A cysteine with a histidine nearby marks the site on this target, the ribosomal processing cysteine protease Prp from Bacillota. The binder is a helical miniprotein of 66 residues. All structures and binding effects here are computed, not measured, and may be mistaken.

Target sequence: MIKVTIYHNEKNECVGFRASGHAGQDECGQDIVCAAASILMINTVNAIEQFTGDEFSLVSDEDDGSMECRLAGHPSKEAELLLKTMVQGLTAMEDDEDYTQYIDIIFEEV

Starting binder: SPPTESERVLYRFVARNLVADFRARAGEGAPLEELREQAARILERYLPQYADAIMPFVDEELEALR

Predicted complex (target, then binder):
């Protein structure tokens, strides 16, 4: 199971995310969901870096293997749209009856 | 060309999860080459545009298991 925490600020703007992987026993469904989530996250962070002027931090926690991406300050419209598009893809997998067991999405205010 | 700092974090995250997943499936005593072959297969099938860039990080994760 992959766990993704989506960060919103007090204005309900999407400002980042944290992801952690869990080793699963169901190889086929786990591989598909992990690959799809990975491409969504890689593509989104790269697009924020290439196409927006937003500054962001991207760090990993070596103890639990998690990764965290945080926008610095108030998000641009472009960066927030990219993050929302990533969230749209992730939630589509969580809502799918075949994939829901491999992904868990949590929303957290920061 | 070398990966950017953002690419290092992203590719290491993907590699770390792949190695951990296959190690859990195959058991702690599984040959490292088997884990590498499974990670490479998933990357080439589902993330082909990133496979060459991620494999060095798979190798780093496997070396850490020695």
């Amino acid at each position: 199971m992959i766990k993704v925490t989506i960060y919103h600020n007090e204005k309900n703007e999407c400002v980042g995310f944290r992801a952690s992987g869990h080793a699963g026993q169901d190889e086929c469904g786990q591989d598909i969901v992990c690959a799809a989530a990975s491409i969504l996250m890689i593509n989104t962070v790269n697009a924020i870096e290439q196409f927006t002027g937003d500054e962001f931090s991207l760090v990993s926690d070596e103890d639990d293997g998690s990764m965290e991406c945080r926008l610095a300050g108030h998000p641009s419209k472009e960066a927030e749209l990219l993050l929302k598009t990533m969230v749209q893809g992730l939630t589509a997998m969580e809502d799918d009856e075949d994939y829901t067991q491999y992904i868990d999405i949590i929303f957290e205010e920061v | 060309s070398p990966p950017t700092e953002s690419e290092r974090v992203l590719y290491r995250f993907v590699a770390r999860n792949l190695v951990a997943d296959f190690r859990a499936r195959a058991g702690e005593g599984a040959p490292l080459e088997e884990l590498r072959e499974q990670a490479a297969r998933i990357l080439e099938r589902y993330l082909p545009q990133y496979a060459d860039a991620i494999m060095p990080f798979v190798d780093e994760e496997l070396e850490a298991l020695r």

The cysteine is target C34. Its helix and the neighboring strands present hydrophobic side chains, including I42, V45, L58 and M67, with acidic D31 toward one end of the site. Each round mutates the reference, meaning the best binder so far. Target residues are labelled as such, and all others are the binder's.

## Round 1

Problem: If the R12H/F22P/A24S variant were made, would it be predicted to lose grip on the target?

Solution: No, its predicted grip stays about the same, and the reference stands. These first-helix positions have little contact to lose. F22 and A24 give up glancing touches with target D31 and A23, while H12 now grazes target S60. Elsewhere, R25 loses its salt bridge to target D31, perhaps offset as N17 gains a backbone hydrogen bond to target A23 and A20 settles against target H22.

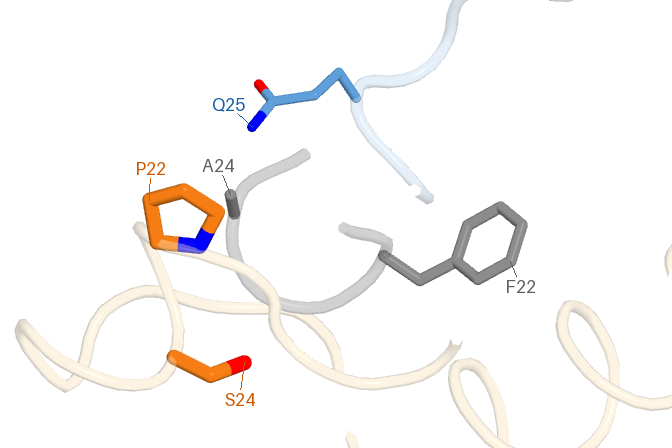
F22P and A24S near target Q25, with the old binder laid onto the new pose, old side chains gray, new ones orange and target residues blue. Here and below, any dashes link polar atoms that lie close in one sampled model; the discussion ignores those that don't recur across predictions.

## Round 2

Problem: How would you describe the predicted impact of V9G/R16K/F22S on binding?

Solution: Negative, most likely, and the variant has no reliable pose. In the reference, V9 rests on target L58, V59 and M67, whereas R16 and F22 only brush the target. Glycine removes that hydrophobic contact and favors helices poorly, making it a plausible cause.

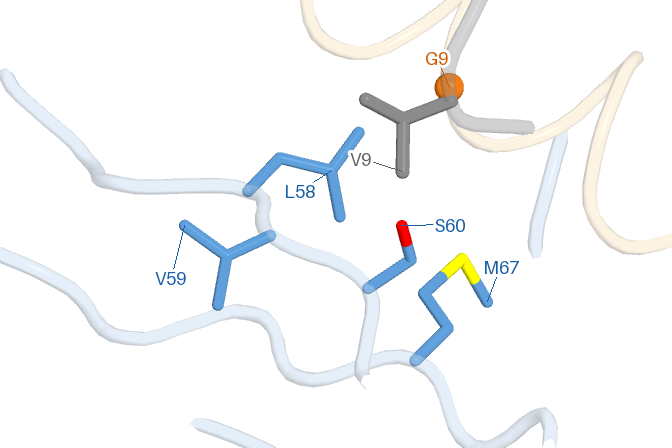
V9G laid onto the earlier pose, beside target L58, V59, S60 and M67.

## Round 3

Problem: Should L10V/D21E/L47H be considered a predicted downgrade from the reference?

Solution: Yes, a downgrade, with the binder's placement left uncertain. L10 normally reaches target I42, V45, L58 and M67, and loop residue L47 covers target A35 and I39. Shorter valine and more polar histidine may suit these greasy surfaces less well. D21E also lengthens a side chain bordering target C34.

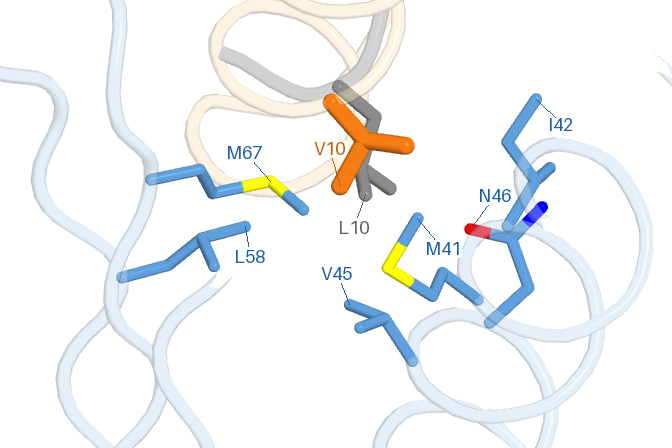
L10V among target I42, V45, L58 and M67.

## Round 4

Problem: In which direction is R16V/D21K predicted to push binding?

Solution: Nowhere much; it stays put, as does the reference. Both positions start with only light contacts. V16 now lies against target E62, and K21 forms a salt bridge with target D31. S6, R12 and F13 also add contacts, so the interface alone does not explain the tie.

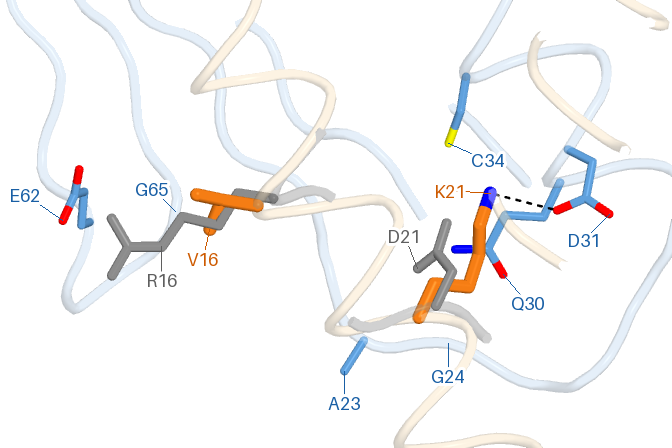
D21K and R16V with target D31, C34, E62 and G65.

## Round 5

Problem: Would the S6Q/F22H/I42T variant be expected to lose grip?

Solution: No, its predicted grip tightens, and it becomes the reference. S6 only skims the target, but the longer Q6 lies across target V45 and L58 and hydrogen-bonds to target N46. H22 makes no lasting contact, while T42 stays against target D31, now joined by Y46. Glutamine's reach and polar tip are an attractive explanation, though no mutation is tested alone.

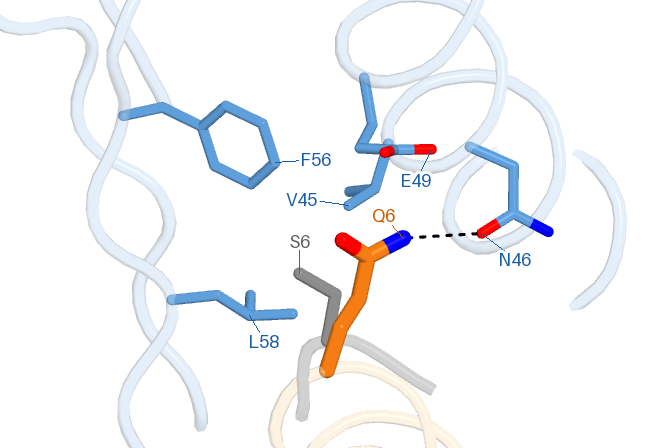
S6Q beside target V45, N46, E49 and L58.

## Round 6

Problem: What impact on binding would you predict for F13V/D21A?

Solution: Strongly negative, most likely, and no dependable pose emerges. The ring of F13, on the first helix, spans target A19, S20, M41, S66 and M67. Valine probably cannot fill that space. D21A also trims a side chain that lightly touches target H22 and C34.

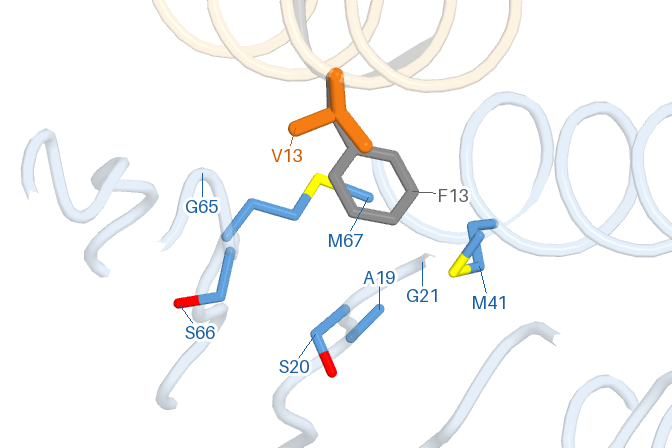
F13V laid onto the earlier pose, with target A19, M41, S66 and M67.

## Round 7

Problem: We would like to know whether L10A/R12P/F13I is a predicted downgrade.

Solution: Yes, a large one, without a trustworthy pose. L10 and F13 both press on target M67, and both shrink here. Proline also replaces R12, which in this reference pairs with target E62. Lost packing and a distorted first helix could each contribute.

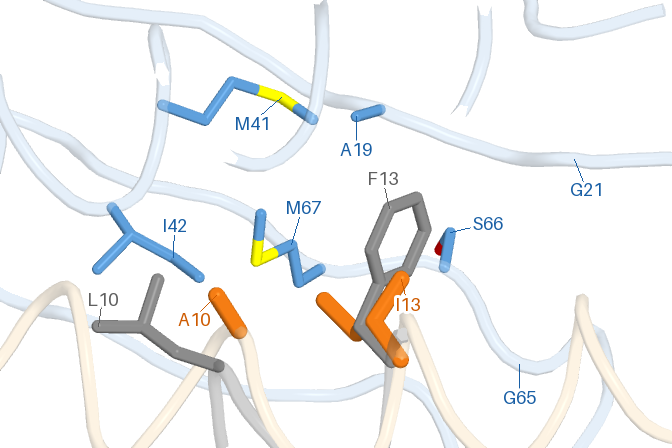
F13I and L10A laid onto the earlier pose, near target A19, M41, I42 and M67.

## Round 8

Problem: Which way should Q6L/R16H move predicted binding?

Solution: Sharply downward, and the binder cannot be placed with confidence. Leucine cannot supply Q6's hydrogen bond to target N46, and histidine replaces an arginine resting on target G65. Serine and glutamine both allow a pose, so position 6 may prefer polarity, but R16H could share the blame.

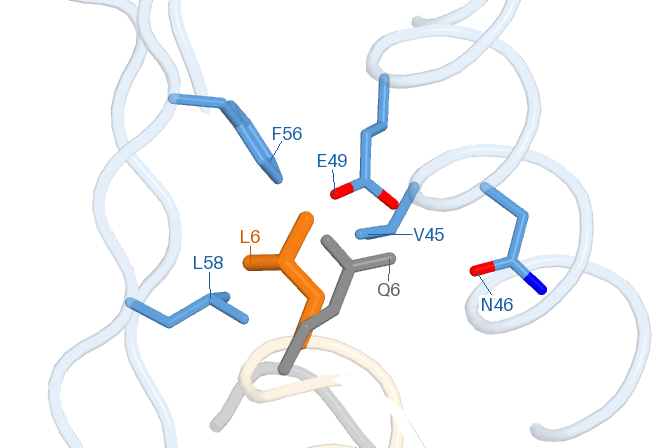
Q6L beside target V45, N46, E49 and L58.

## Round 9

Problem: If A30V/Q38M/L47M were made, would its modelled grip loosen?

Solution: No, it is predicted to tighten greatly, and all three mutations carry forward. Loop position 30 and second-helix position 38 make no steady target contact before or after. M47 keeps leucine's contacts with target A35 and I39 and adds target S38. Flexible methionine may follow this helix surface better, although the other mutations could help through the binder's fold.

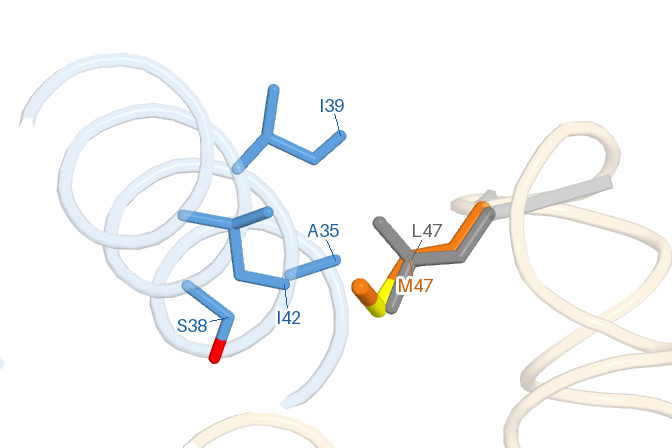
L47M against target A35, S38, I39 and I42.

## Round 10

Problem: How would you describe the expected effect of V9P/R12E/F13A on binding?

Solution: Very negative, most likely, with no credible pose. Proline interrupts the helix where V9 meets target L58, V59 and M67, and alanine removes the neighboring F13 ring. R12E also swaps the partner of target E62 for a like charge. Any of these could hurt.

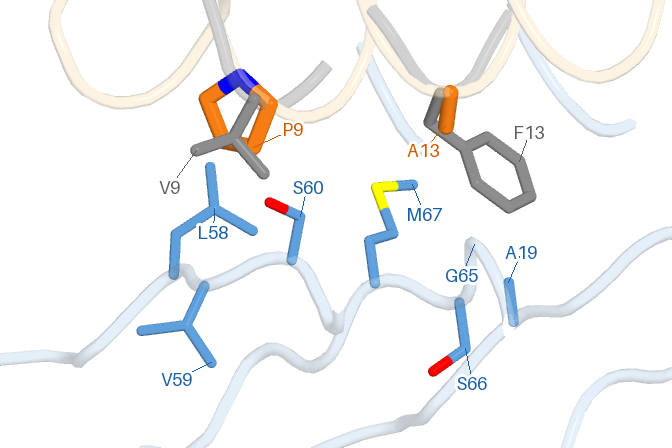
F13A and V9P laid onto the earlier pose, near target A19, L58, V59 and M67.

## Round 11

Problem: Does R16E/R25Q/Y46R count as a predicted downgrade?

Solution: Yes, a large one. R16, which in this reference bridges to target E62, becomes a glutamate that just grazes target G65, and R12 loses its bridge to that same acid. Q25 gives up arginine's contacts with target D26 and D31. Second-helix R46 gains a salt bridge to target D31 and still covers target I32 and A35, apparently without compensating. Removing positive charge from the first helix while adding an acid may be costly against this acidic target.

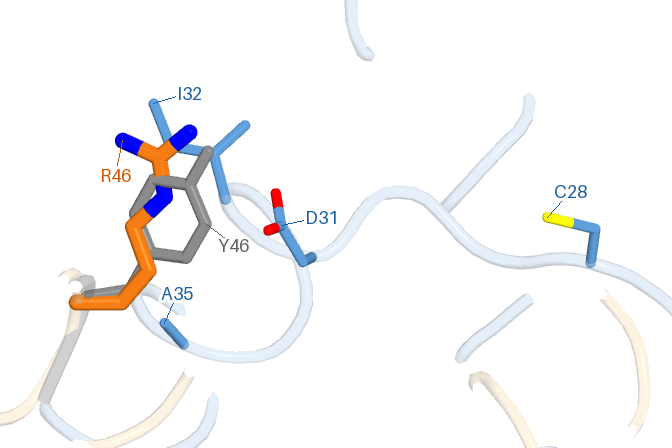
Y46R with target C28, D31, I32 and A35.

## Round 12

Problem: In which direction does F13G/R16N/D21E push predicted binding?

Solution: Far downward, leaving the pose unresolved. Glycine has nothing to offer target A19, S20, S66 and M67 in place of F13's ring. Asparagine cannot keep R16's salt bridge, and D21E again alters the edge near target C34. The missing ring is the likeliest cause.

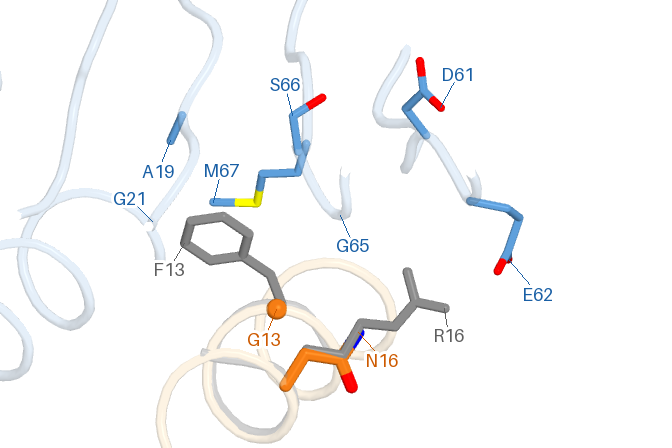
F13G and R16N laid onto the earlier pose, with target A19, E62, G65 and M67.

## Round 13

Problem: Would the Y11V/F13A variant be predicted to lose grip?

Solution: Yes, its predicted grip loosens greatly, and no convincing pose is found. Y11 leans on target I42, while F13 reaches toward the target's strands. Shrinking both aromatics probably strips too much packing from the first helix.

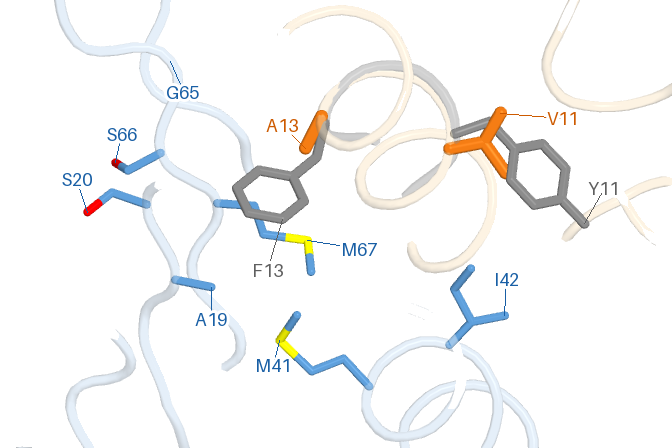
F13A and Y11V laid onto the earlier pose, near target A19, I42 and M67.

## Round 14

Problem: What is the predicted impact of V9L/D21E/Y46F on binding?

Solution: Strongly negative, most likely, and the docking becomes uncertain. These mutations look conservative, but leucine may crowd V9's seat on target L58, V59 and M67, and glutamate may crowd the area near target C34. Y46, lying over target D31, I32 and A35, loses its hydroxyl. The contacts cannot separate these possibilities.

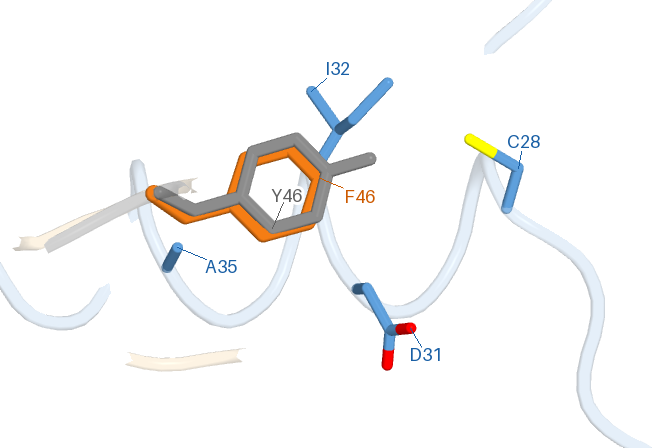
Y46F laid onto the earlier pose, beside target D31, I32 and A35.

## Round 15

Problem: Should Y11E/R12Q/A24P be considered a downgrade in predicted binding?

Solution: Yes, a steep one, with no reliable placement. Glutamate puts a charge where Y11 meets hydrophobic target I42, plausibly a poor match. Q12 cannot form R12's salt bridge, and proline may strain the helix where A24 brushes target A23 and G24.

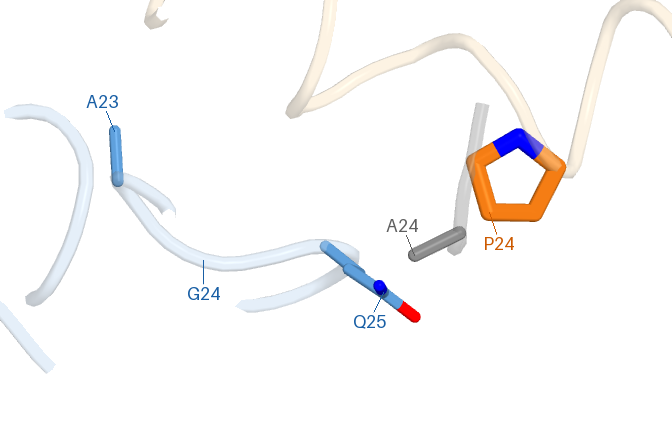
A24P next to target A23, G24 and Q25.

## Round 16

Problem: Which way is E7Q/R12G expected to push binding?

Solution: Upward, and this variant becomes the reference. Position 7 has no steady target contact either way. G12 has none either, and the salt bridges from both R12 and R16 to target E62 disappear. The contacts do not explain the gain, but it suggests that these bridges are dispensable and not the main reason for earlier losses.

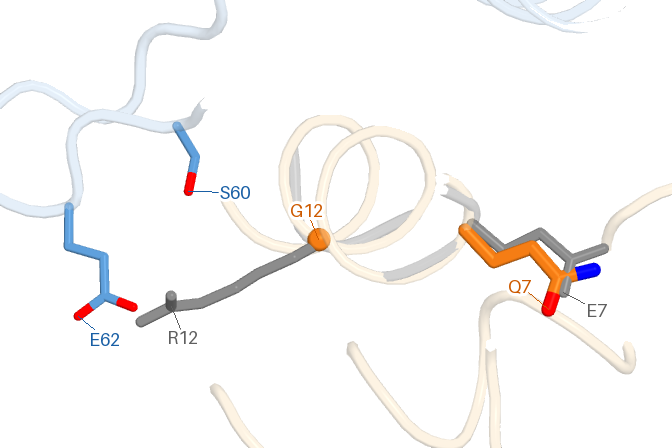
R12G and E7Q with target S60 and E62.

## Round 17

Problem: If V9R/D21A/M47F were made, would its predicted grip weaken?

Solution: Yes, greatly, and its pose is in doubt. Arginine brings bulk and charge to V9's contact with target L58, V59, S60 and M67. Rigid phenylalanine may fit target A35, S38 and I39 less well than methionine. D21A again shortens the side chain near target C34.

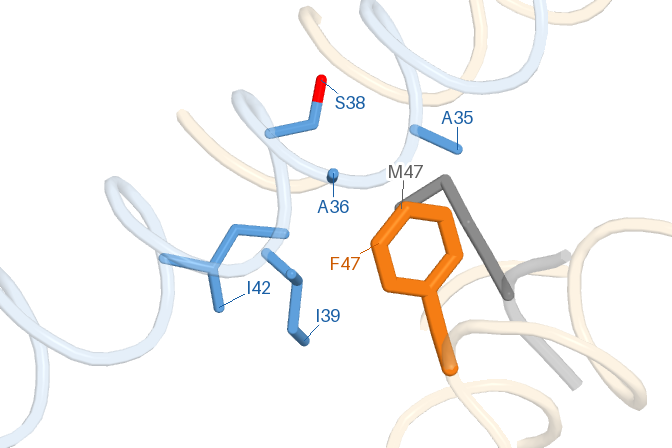
M47F beside target A35, S38, I39 and I42.

## Round 18

Problem: How would you describe the predicted impact of L10I/Y11K/M47I?

Solution: Very negative, most likely, with no pose to rely on. Isoleucine remains hydrophobic but branches close to the backbone, which may spoil L10's fit among target I42, V45, L58 and M67, or M47's along the target helix. Lysine also replaces the ring that covers target I42.

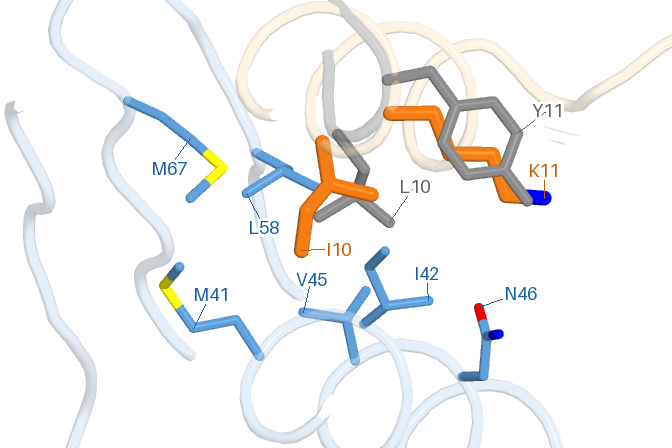
L10I and Y11K near target I42, V45, L58 and M67.

## What the target wants

The best design comes from round 16 and is predicted to bind far better than the start, with a confidently modelled interface. It carries S6Q/E7Q/R12G/F22H/A30V/Q38M/I42T/L47M.

Final binder: SPPTEQQRVLYGFVARNLVADHRARAGEGVPLEELREMAARTLERYMPQYADAIMPFVDEELEALR

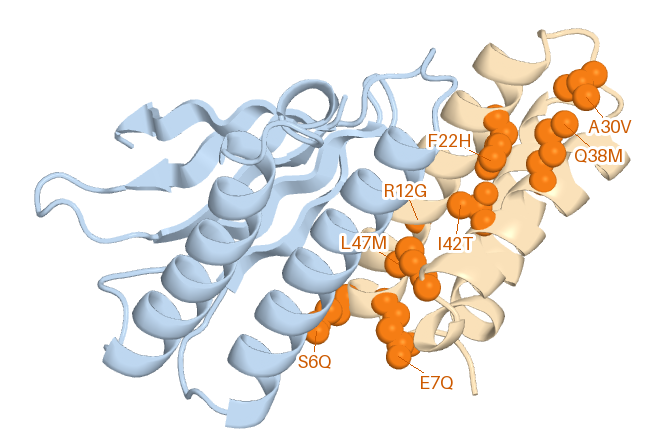
The final complex, with the target pale blue, the binder pale orange and side chains that differ from the start as orange spheres.

The predictions favor a hydrophobic first-helix face around target M67: compact valine at 9, leucine at 10 and a phenylalanine ring at 13, with Y11 covering target I42. Beside these, they favor glutamine at 6, which combines packing with a hydrogen bond to target N46.

Along the target helix, the favored design places tyrosine at 46, flexible methionine at 47 and the untested Y50 against target I39 and I42. R25 and T42 meet target D31. Positions 12 and 22 appear more forgiving, and salt bridges to target E62 seem optional.

The predictions argue against shrinking F13, resizing or reshaping V9 and L10, putting charge at 9 or 11, and placing proline among these contacts. Aspartate or lysine at 21 appears acceptable, whereas alanine and glutamate occur only in losing variants. Because every round combines mutations, each of these preferences remains an inference.